Q: The target is an Lrp/AsnC family transcriptional regulator from Alphaproteobacteria.

Target sequence: MSSGNSREKRSLDRTDRSILALLQQDARLTNKEIARLVNLSPTPCLRRIGLLEEAGYVSRYKAVLDPAKLGFSIFAFLSLKRSRESSQADVARRIMEIPEVLSCHVVSGEFDLMAEVVARDMDDYARITLDHIAKMPGIYDLRSTFSIKALKVDGLLPIAREAGDAQG

Starting minibinder: MEELERLIIEYKIAERELKEFLRWYKEKIDKGELSPEEYEALYRSLQRWYKRYQRLREELEEAEEE

Predicted structure:
């Protein structure tokens, strides 16, 4: 039984898309709740969720925390330029090891890396950037752009939930 | 990277970052949402950032005098 029919190469169907949308909105929904919302019984719903996870459509689950309530009053976008002789992989690795760095991207333009950094206050930020990152071998330039107010963070991917019902 | 070149880099970074802190601080004041205590704490932080900049400037001047 290795026909590999639609089971092996299937793209996302309407039910899969609805499940992903629900998981994005509230990952604490139980399998029974998701099944009810997408009109499946619990067993096939659980199987679909497992297949989506196994296929990598759900990369991981995590709670989204409020940084301010946890004492992180500073959020900044950190642009880094490496020296010509340095390895981008080595510089990036050192940056990614810093706990206060929440993301790090290789970017186009004048700078090589862009990171999102949190800190408890401006002194803590200086410790992370001026006293640590700016002193790293391979860092040629560093520029912070401080966030004043977060208007939208942690946006959801726009997943089209098909409205079309098959109706002959 | 040599000691002098590293000092030049750190000095330029500290100077730019101090200017960015000053800009951010002014915008926080203009928004008017901080308590007097919070403004005072930020001012003390600004003074410490300025000292970092001054220290680097002095170190660079000493290194250039050789």
């Amino acid at each position: 039984m290795s026909s590999g029919n639609s089971r092996e190469k299937r793209s996302l169907d309407r039910t899969d898309r609805s499940i992903l949308a629900l998981l994005q909105q509230d990952a604490r929904l139980t399998n029974k709740e998701i099944a009810r919302l997408v009109n499946l019984s619990p067993t096939p719903c659980l199987r679909r969720i497992g297949l989506l996870e196994e296929a990598g459509y759900v990369s991981r689950y995590k709670a989204v925390l409020d940084p301010a309530k946890l004492g992180f009053s500073i959020f900044a976008f950190l642009s880094l330029k490496r020296s010509r002789e340095s390895s981008q992989a080595d510089v990036a690795r050192r940056i990614m090891e810093i706990p206060e760095v929440l993301s790090c991207h290789v970017v186009s333009g004048e700078f090589d890396l862009m990171a999102e950094v949190v800190a408890r206050d401006m002194d803590d930020y200086a410790r992370i950037t001026l006293d640590h990152i700016a002193k790293m071998p391979g860092i040629y330039d560093l520029r912070s752009t401080f966030s004043i107010k977060a208007l939208k963070v942690d946006g959801l991917l726009p997943i089209a939930r098909e409205a079309g019902d098959a109706q002959g | 990277m040599e000691e002098l070149e590293r000092l030049i880099i750190e000095y330029k970074i500290a100077e730019r970052e101090l200017k960015e802190f000053l800009r951010w601080y002014k915008e926080k004041i203009d928004k008017g949402e901080l308590s007097p205590e919070e403004y005072e704490a930020l001012y003390r932080s600004l003074q410490r950032w300025y000292k970092r900049y001054q220290r680097l400037r002095e170190e660079l001047e000493e290194a250039e005098e050789e």

A: Every structure and change in binding described here is predicted, not measured.

Q: Binder F21 rests on target M122, while binder W24 touches I74, M122 and F146 and hydrogen-bonds to the S147 backbone. Does F21T/W24F hold the target more tightly?

A: Seemingly not; its predicted grip loosens greatly. No reliable bound structure emerges. Lost hydrophobic bulk around M122 may be responsible, but neither substitution can be singled out.

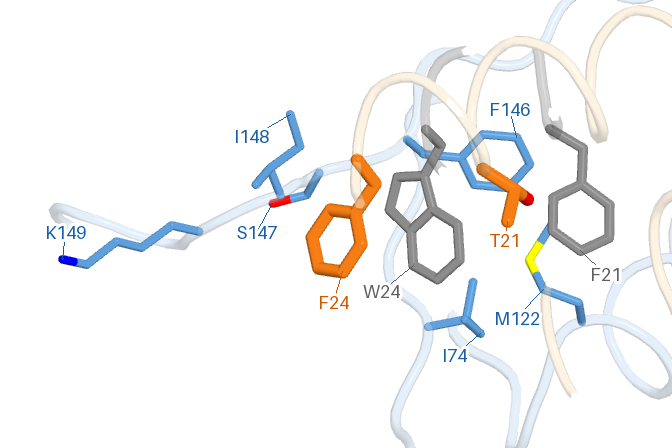
F21T/W24F is overlaid on the earlier pose near target I74, M122 and F146, with old side chains gray, new ones orange and target residues blue. Here and below, any dashes link polar atoms that lie close in one sampled model; a bond that most other predictions lack is treated as absent in the text.

Q: Binder E17 hydrogen-bonds to target S144 and touches L130, L142 and R143. W49 bonds to the target's M122 backbone and covers Y125, A126 and L130, and R52 pairs with target D131. Is E17F/W49F/R52E bad news for binding?

A: Yes, very bad in the prediction. F17 shifts to M122, Y125 and L130, F49 keeps only M122 and A126, and E52 has no steady partner. Losing hydrogen bonds and a salt bridge together probably outweighs the new packing.

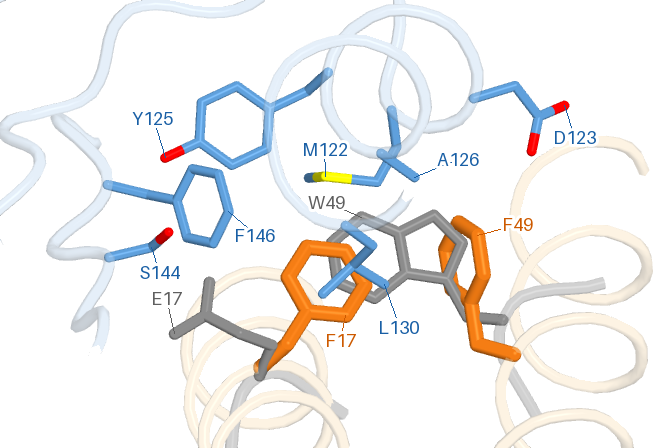
E17F and W49F are shown with target M122, Y125, L130 and S144.

Q: Binder K12 grazes target Y140, E15 has no steady contact, and K31 lies against target I148. Is K12R/E15K/K31L likely to strengthen binding?

A: Yes, that is the prediction, and this becomes the working design. R12 hydrogen-bonds to the Y140 backbone, K15 stays free, L31 lies on I148, and binder E33 gains a salt bridge to target K149. The new polar links and leucine's hydrophobic match with isoleucine may each contribute.

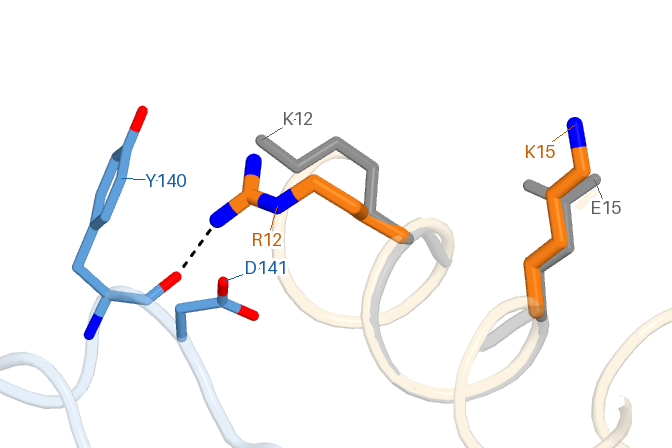
K12R and E15K are shown with target Y140 and D141.

Q: Say we make R12K/E17D/F21L, where the old residues meet target Y140, S144 and M122 respectively. Gain, loss or no real change?

A: A large predicted loss. K12 lets go of Y140, though L21 reaches M122 and F146. D17 keeps a hydrogen bond to S144 but loses the backbone bond and surrounding packing, suggesting that aspartate has the charge without the reach.

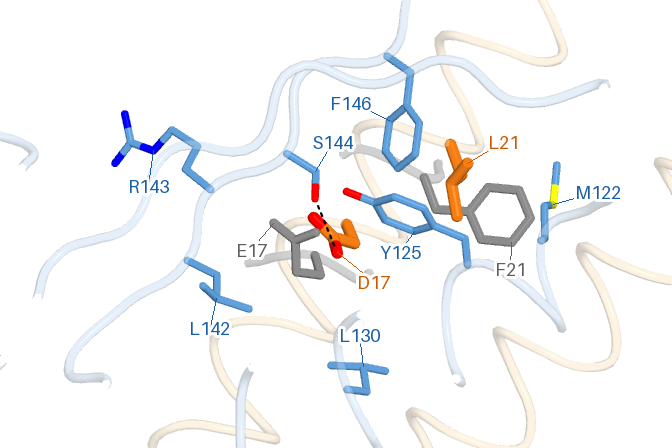
E17D and F21L are shown with target M122, S144 and F146.

Q: Binder A14 brushes target L130, and R16 pairs with target D141 beside the similarly charged R143. Does A14G/R16L make a better binder?

A: No, a far worse one is predicted, with no dependable placement on the target. Leucine cannot form the salt bridge, and glycine may destabilize the first helix.

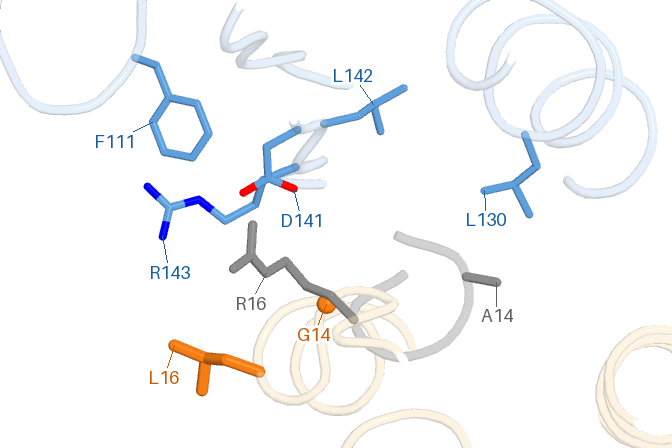
A14G/R16L is overlaid on the earlier pose near target L130, D141 and R143.

Q: Binder R12 bonds to target Y140, and L42 only skims target M122. Which binds more tightly, R12M/L42K or the working design?

A: The working design, by a wide computed margin. K42 hydrogen-bonds to target S73, but M12 loses Y140. That loss, or a charge replacing leucine in the second helix, could explain the drop.

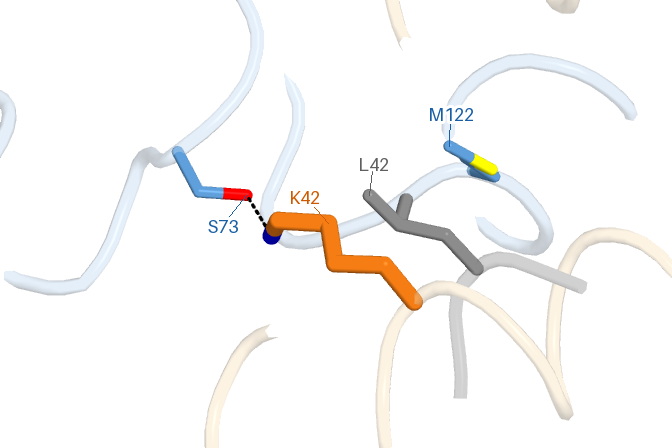
L42K is shown with target S73 and M122.

Q: Binder I9 touches target Y140, E27 touches I148, and R52 meets L130 and D131. Does I9L/E27T/R52M tighten the grip?

A: Seemingly not; the modelled grip loosens. Each new side chain keeps its predecessor's packing partner, but M52 cannot pair with D131. Binder E10 also loses its salt bridge to target K135, and L31 leaves I148. The missing charge pairs are a plausible cause.

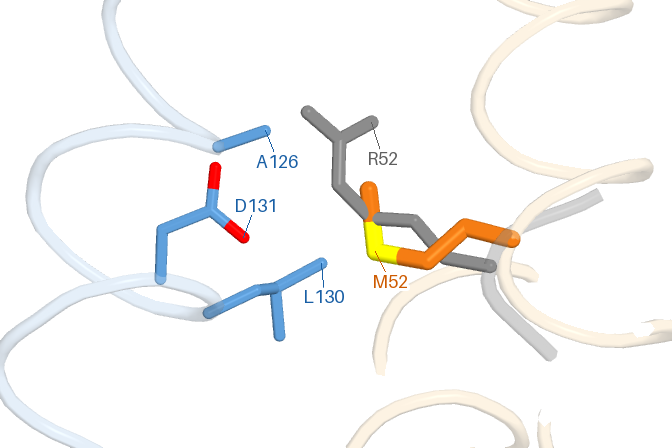
R52M is shown with target A126, L130 and D131.

Q: Binder W24 now touches target I74, M122, F146 and I148 and bonds to the S147 backbone, while K28 bonds to the I148 backbone. Is W24F/K28A bad news?

A: No, the prediction is good news, and this becomes the working design. F24 sits on F146 and I148, A28 touches I148, and binder E33 settles against I148 and K149. Smaller side chains may let this region fit more closely, compensating for the lost hydrogen bonds.

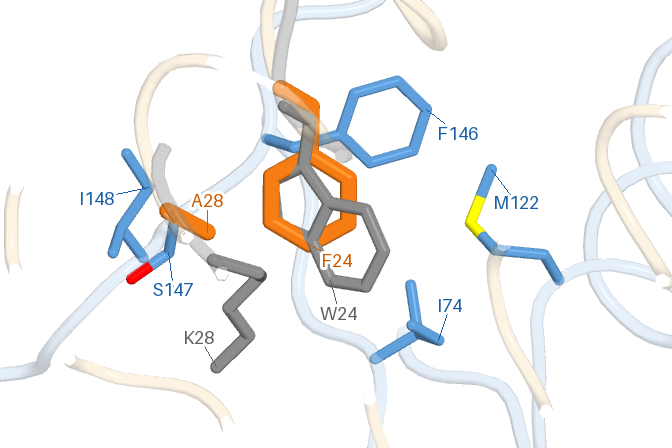
W24F/K28A is shown with target F146, S147 and I148.

Q: Binder I9 leans on target Y140, and A63 has no steady contact. Is I9K/A63V likely to strengthen binding?

A: No, it is predicted to be about neutral, so the working design stays. K9 keeps Y140 and hydrogen-bonds to the backbones of target A134 and I139. The cost of immobilizing lysine and removing its water may cancel that gain.

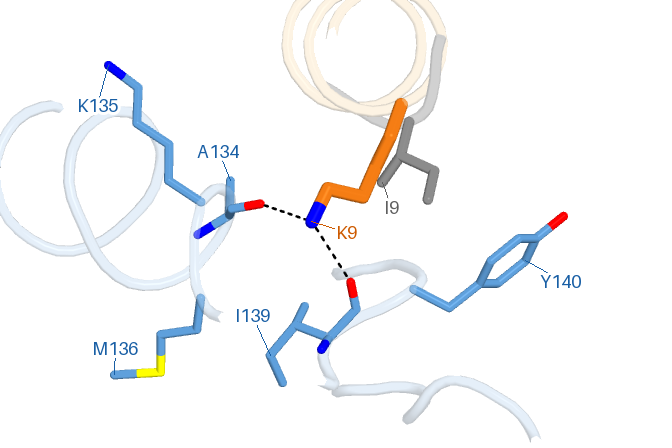
I9K is shown with target A134, I139 and Y140.

Q: Say we make I9K/E17F, replacing the isoleucine on target Y140 and the glutamate on target S144. Gain, loss or no change?

A: A predicted loss. K9 again bonds to A134 and I139. F17 leaves S144 for M122, Y125, A126 and L130, while binder W49 loses M122 and Y125. Since I9K is tolerated in the previous variant, E17F is the likelier cause, apparently competing with W49 for space.

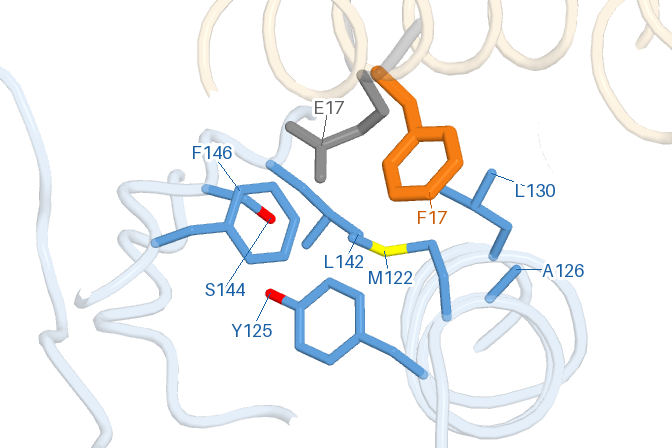
E17F is shown with target M122, Y125 and S144.

Q: Binder A14 lightly touches target L130, and E17 holds S144. Does A14V/E17F improve the binder?

A: No, it is predicted to be much worse. V14 still only grazes L130, and F17 again takes contacts from W49. Valine seems to offer nothing to offset this.

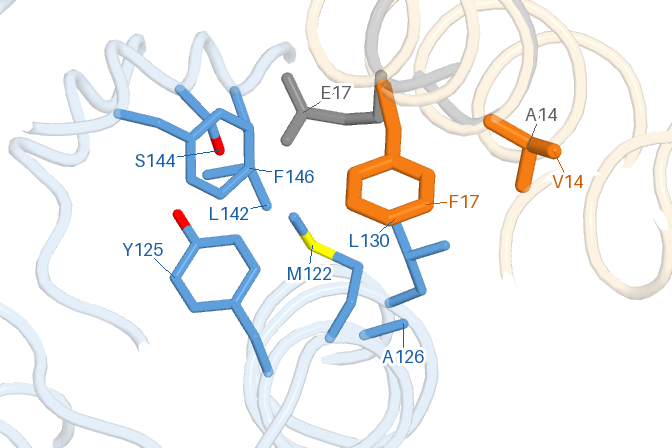
A14V/E17F is shown with target Y125, L130 and S144.

Q: Unlike E17 on target S144, binder S35 and P36 have no steady partners. Which binds more tightly, E17F/S35T/P36E or the working design?

A: The predictions strongly favor the working design. T35 and E36 stay off the target, and F17 repeats its shift. Binder E20 picks up the S144 backbone, apparently a poor replacement. The contacts do not explain why this falls further than I9K/E17F.

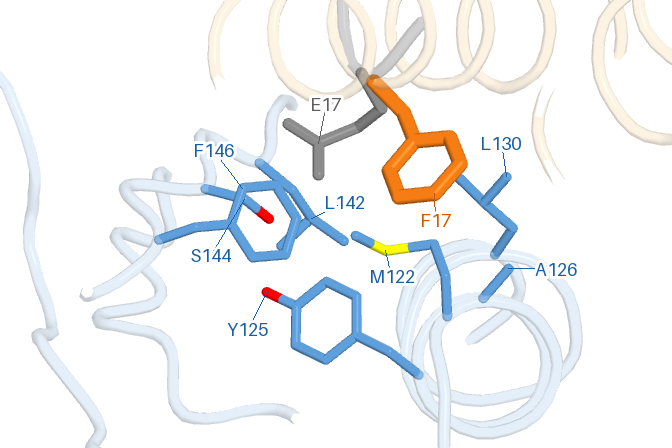
E17F is shown with target M122, A126 and S144.

Q: Binder E10 touches target K135, while R12 and E17 bond to Y140 and S144. Does E10A/R12Y/E17F hold on more tightly?

A: Seemingly not; the computed grip is far looser. Neither A10 nor Y12 makes steady contact, and F17 again intrudes on W49's patch. These losses probably add up.

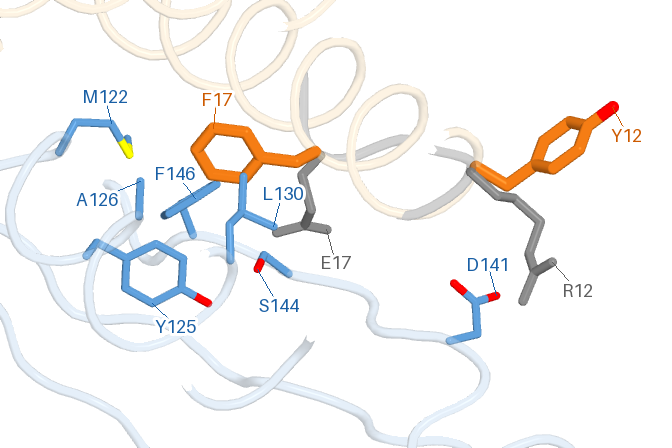
R12Y and E17F are shown with target Y125, L130 and D141.

Q: Binder I13 nestles against target A134, D141 and L142, E17 holds S144, and F21 touches M122. Is I13R/E17L/F21M bad news?

A: Yes, predicted binding falls sharply. R13 bonds to the backbones of A134, I139 and Y140, L17 moves to Y125, A126 and L130, and M21 touches M122 and F146. Binder I9 and R12 lose interactions with Y140, so arginine may crowd its neighbors, while leucine cannot replace glutamate's hydrogen bonds.

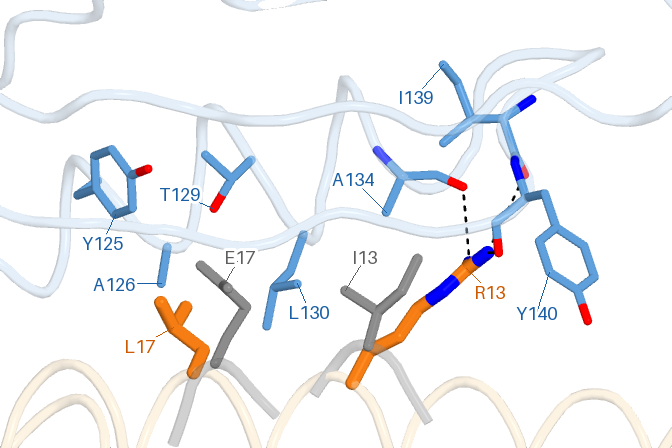
I13R and E17L are shown with target L130, A134 and Y140.

Q: Binder E10 touches target K135, F21 touches M122, and W49 spans M122, Y125, A126 and L130. Is E10Y/F21L/W49N likely to strengthen binding?

A: No, it is expected to weaken it greatly. Y10 gains contacts with L130 and A134 and L21 keeps M122, but N49 scarcely reaches A126 and L130. Losing tryptophan's broad ring is a likely reason.

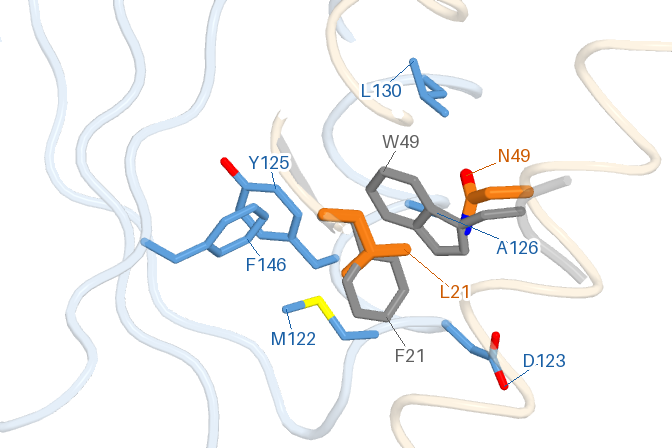
F21L and W49N are shown with target M122, A126 and L130.

Q: Say we make I13Q/E17K/E33A, where I13 touches target A134, D141 and L142, E17 holds S144, and E33 pairs with K149. Gain, loss or no change?

A: A large computed loss. Q13 hydrogen-bonds to D141 but leaves L142, K17 bonds to S144 but misses its backbone, and A33 has no salt bridge. Lysine's side chain cannot accept hydrogen bonds as glutamate's does, which may contribute.

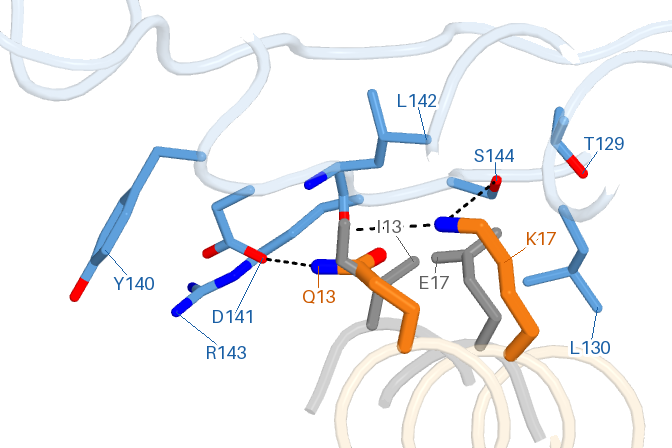
I13Q and E17K are shown with target D141, L142 and S144.

Q: Binder F21 touches target M122, F24 covers F146 and I148, and R48 pairs with D123. Does F21W/F24I/R48Y make a better binder?

A: No, a much worse one in the prediction, and its position on the target is uncertain. Reshaping the aromatic pair while removing a salt bridge may spoil the fit.

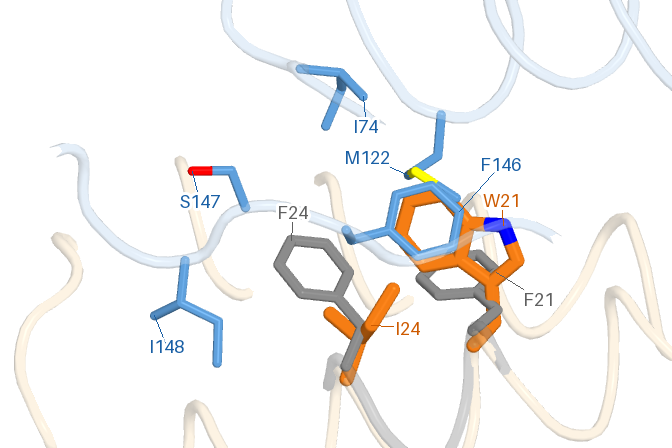
F21W and F24I are overlaid on the earlier pose near target M122, F146 and I148.

Q: Which design comes out best overall?

A: The one carrying K12R/E15K/W24F/K28A/K31L, which is predicted to bind better than the start and has a confidently modelled interface.

Final sequence: MEELERLIIEYRIAKRELKEFLRFYKEAIDLGELSPEEYEALYRSLQRWYKRYQRLREELEEAEEE

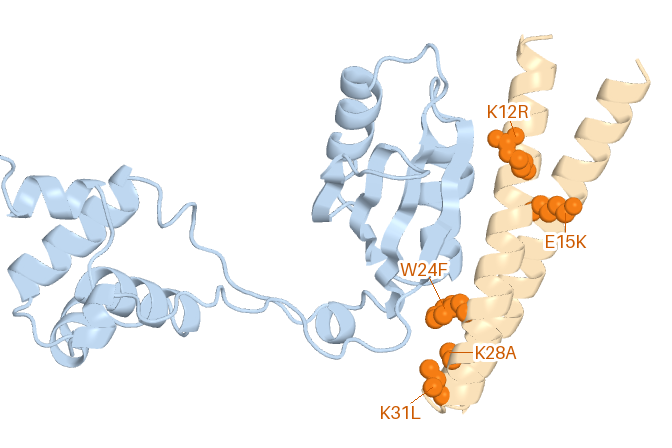
The final complex has the target in pale blue and the binder in pale orange, with side chains that differ from the start as orange spheres.

Q: What does this target want from a binder?

A: The predictions favor glutamate at binder position 17, reaching both the side chain and backbone of S144 on a target strand, and tryptophan at 49, covering the target helix at M122, Y125, A126 and L130. They favor hydrophobic side chains nearby: I13 on target A134 and L142, F21 on M122, and F24, A28 and L31 around I148. Binder R12 reaches the Y140 backbone, arginines at 16, 48 and 52 match target D141, D123 and D131, and E33 matches K149. Position 9 appears to tolerate lysine.

Because substitutions come in groups, these individual roles remain inferences. Still, the predictions argue against shortening E17, reversing its charge or making it hydrophobic, and against shrinking W49, replacing F21 or removing the interface arginines. Added hydrogen bonds elsewhere do not appear to repay those losses.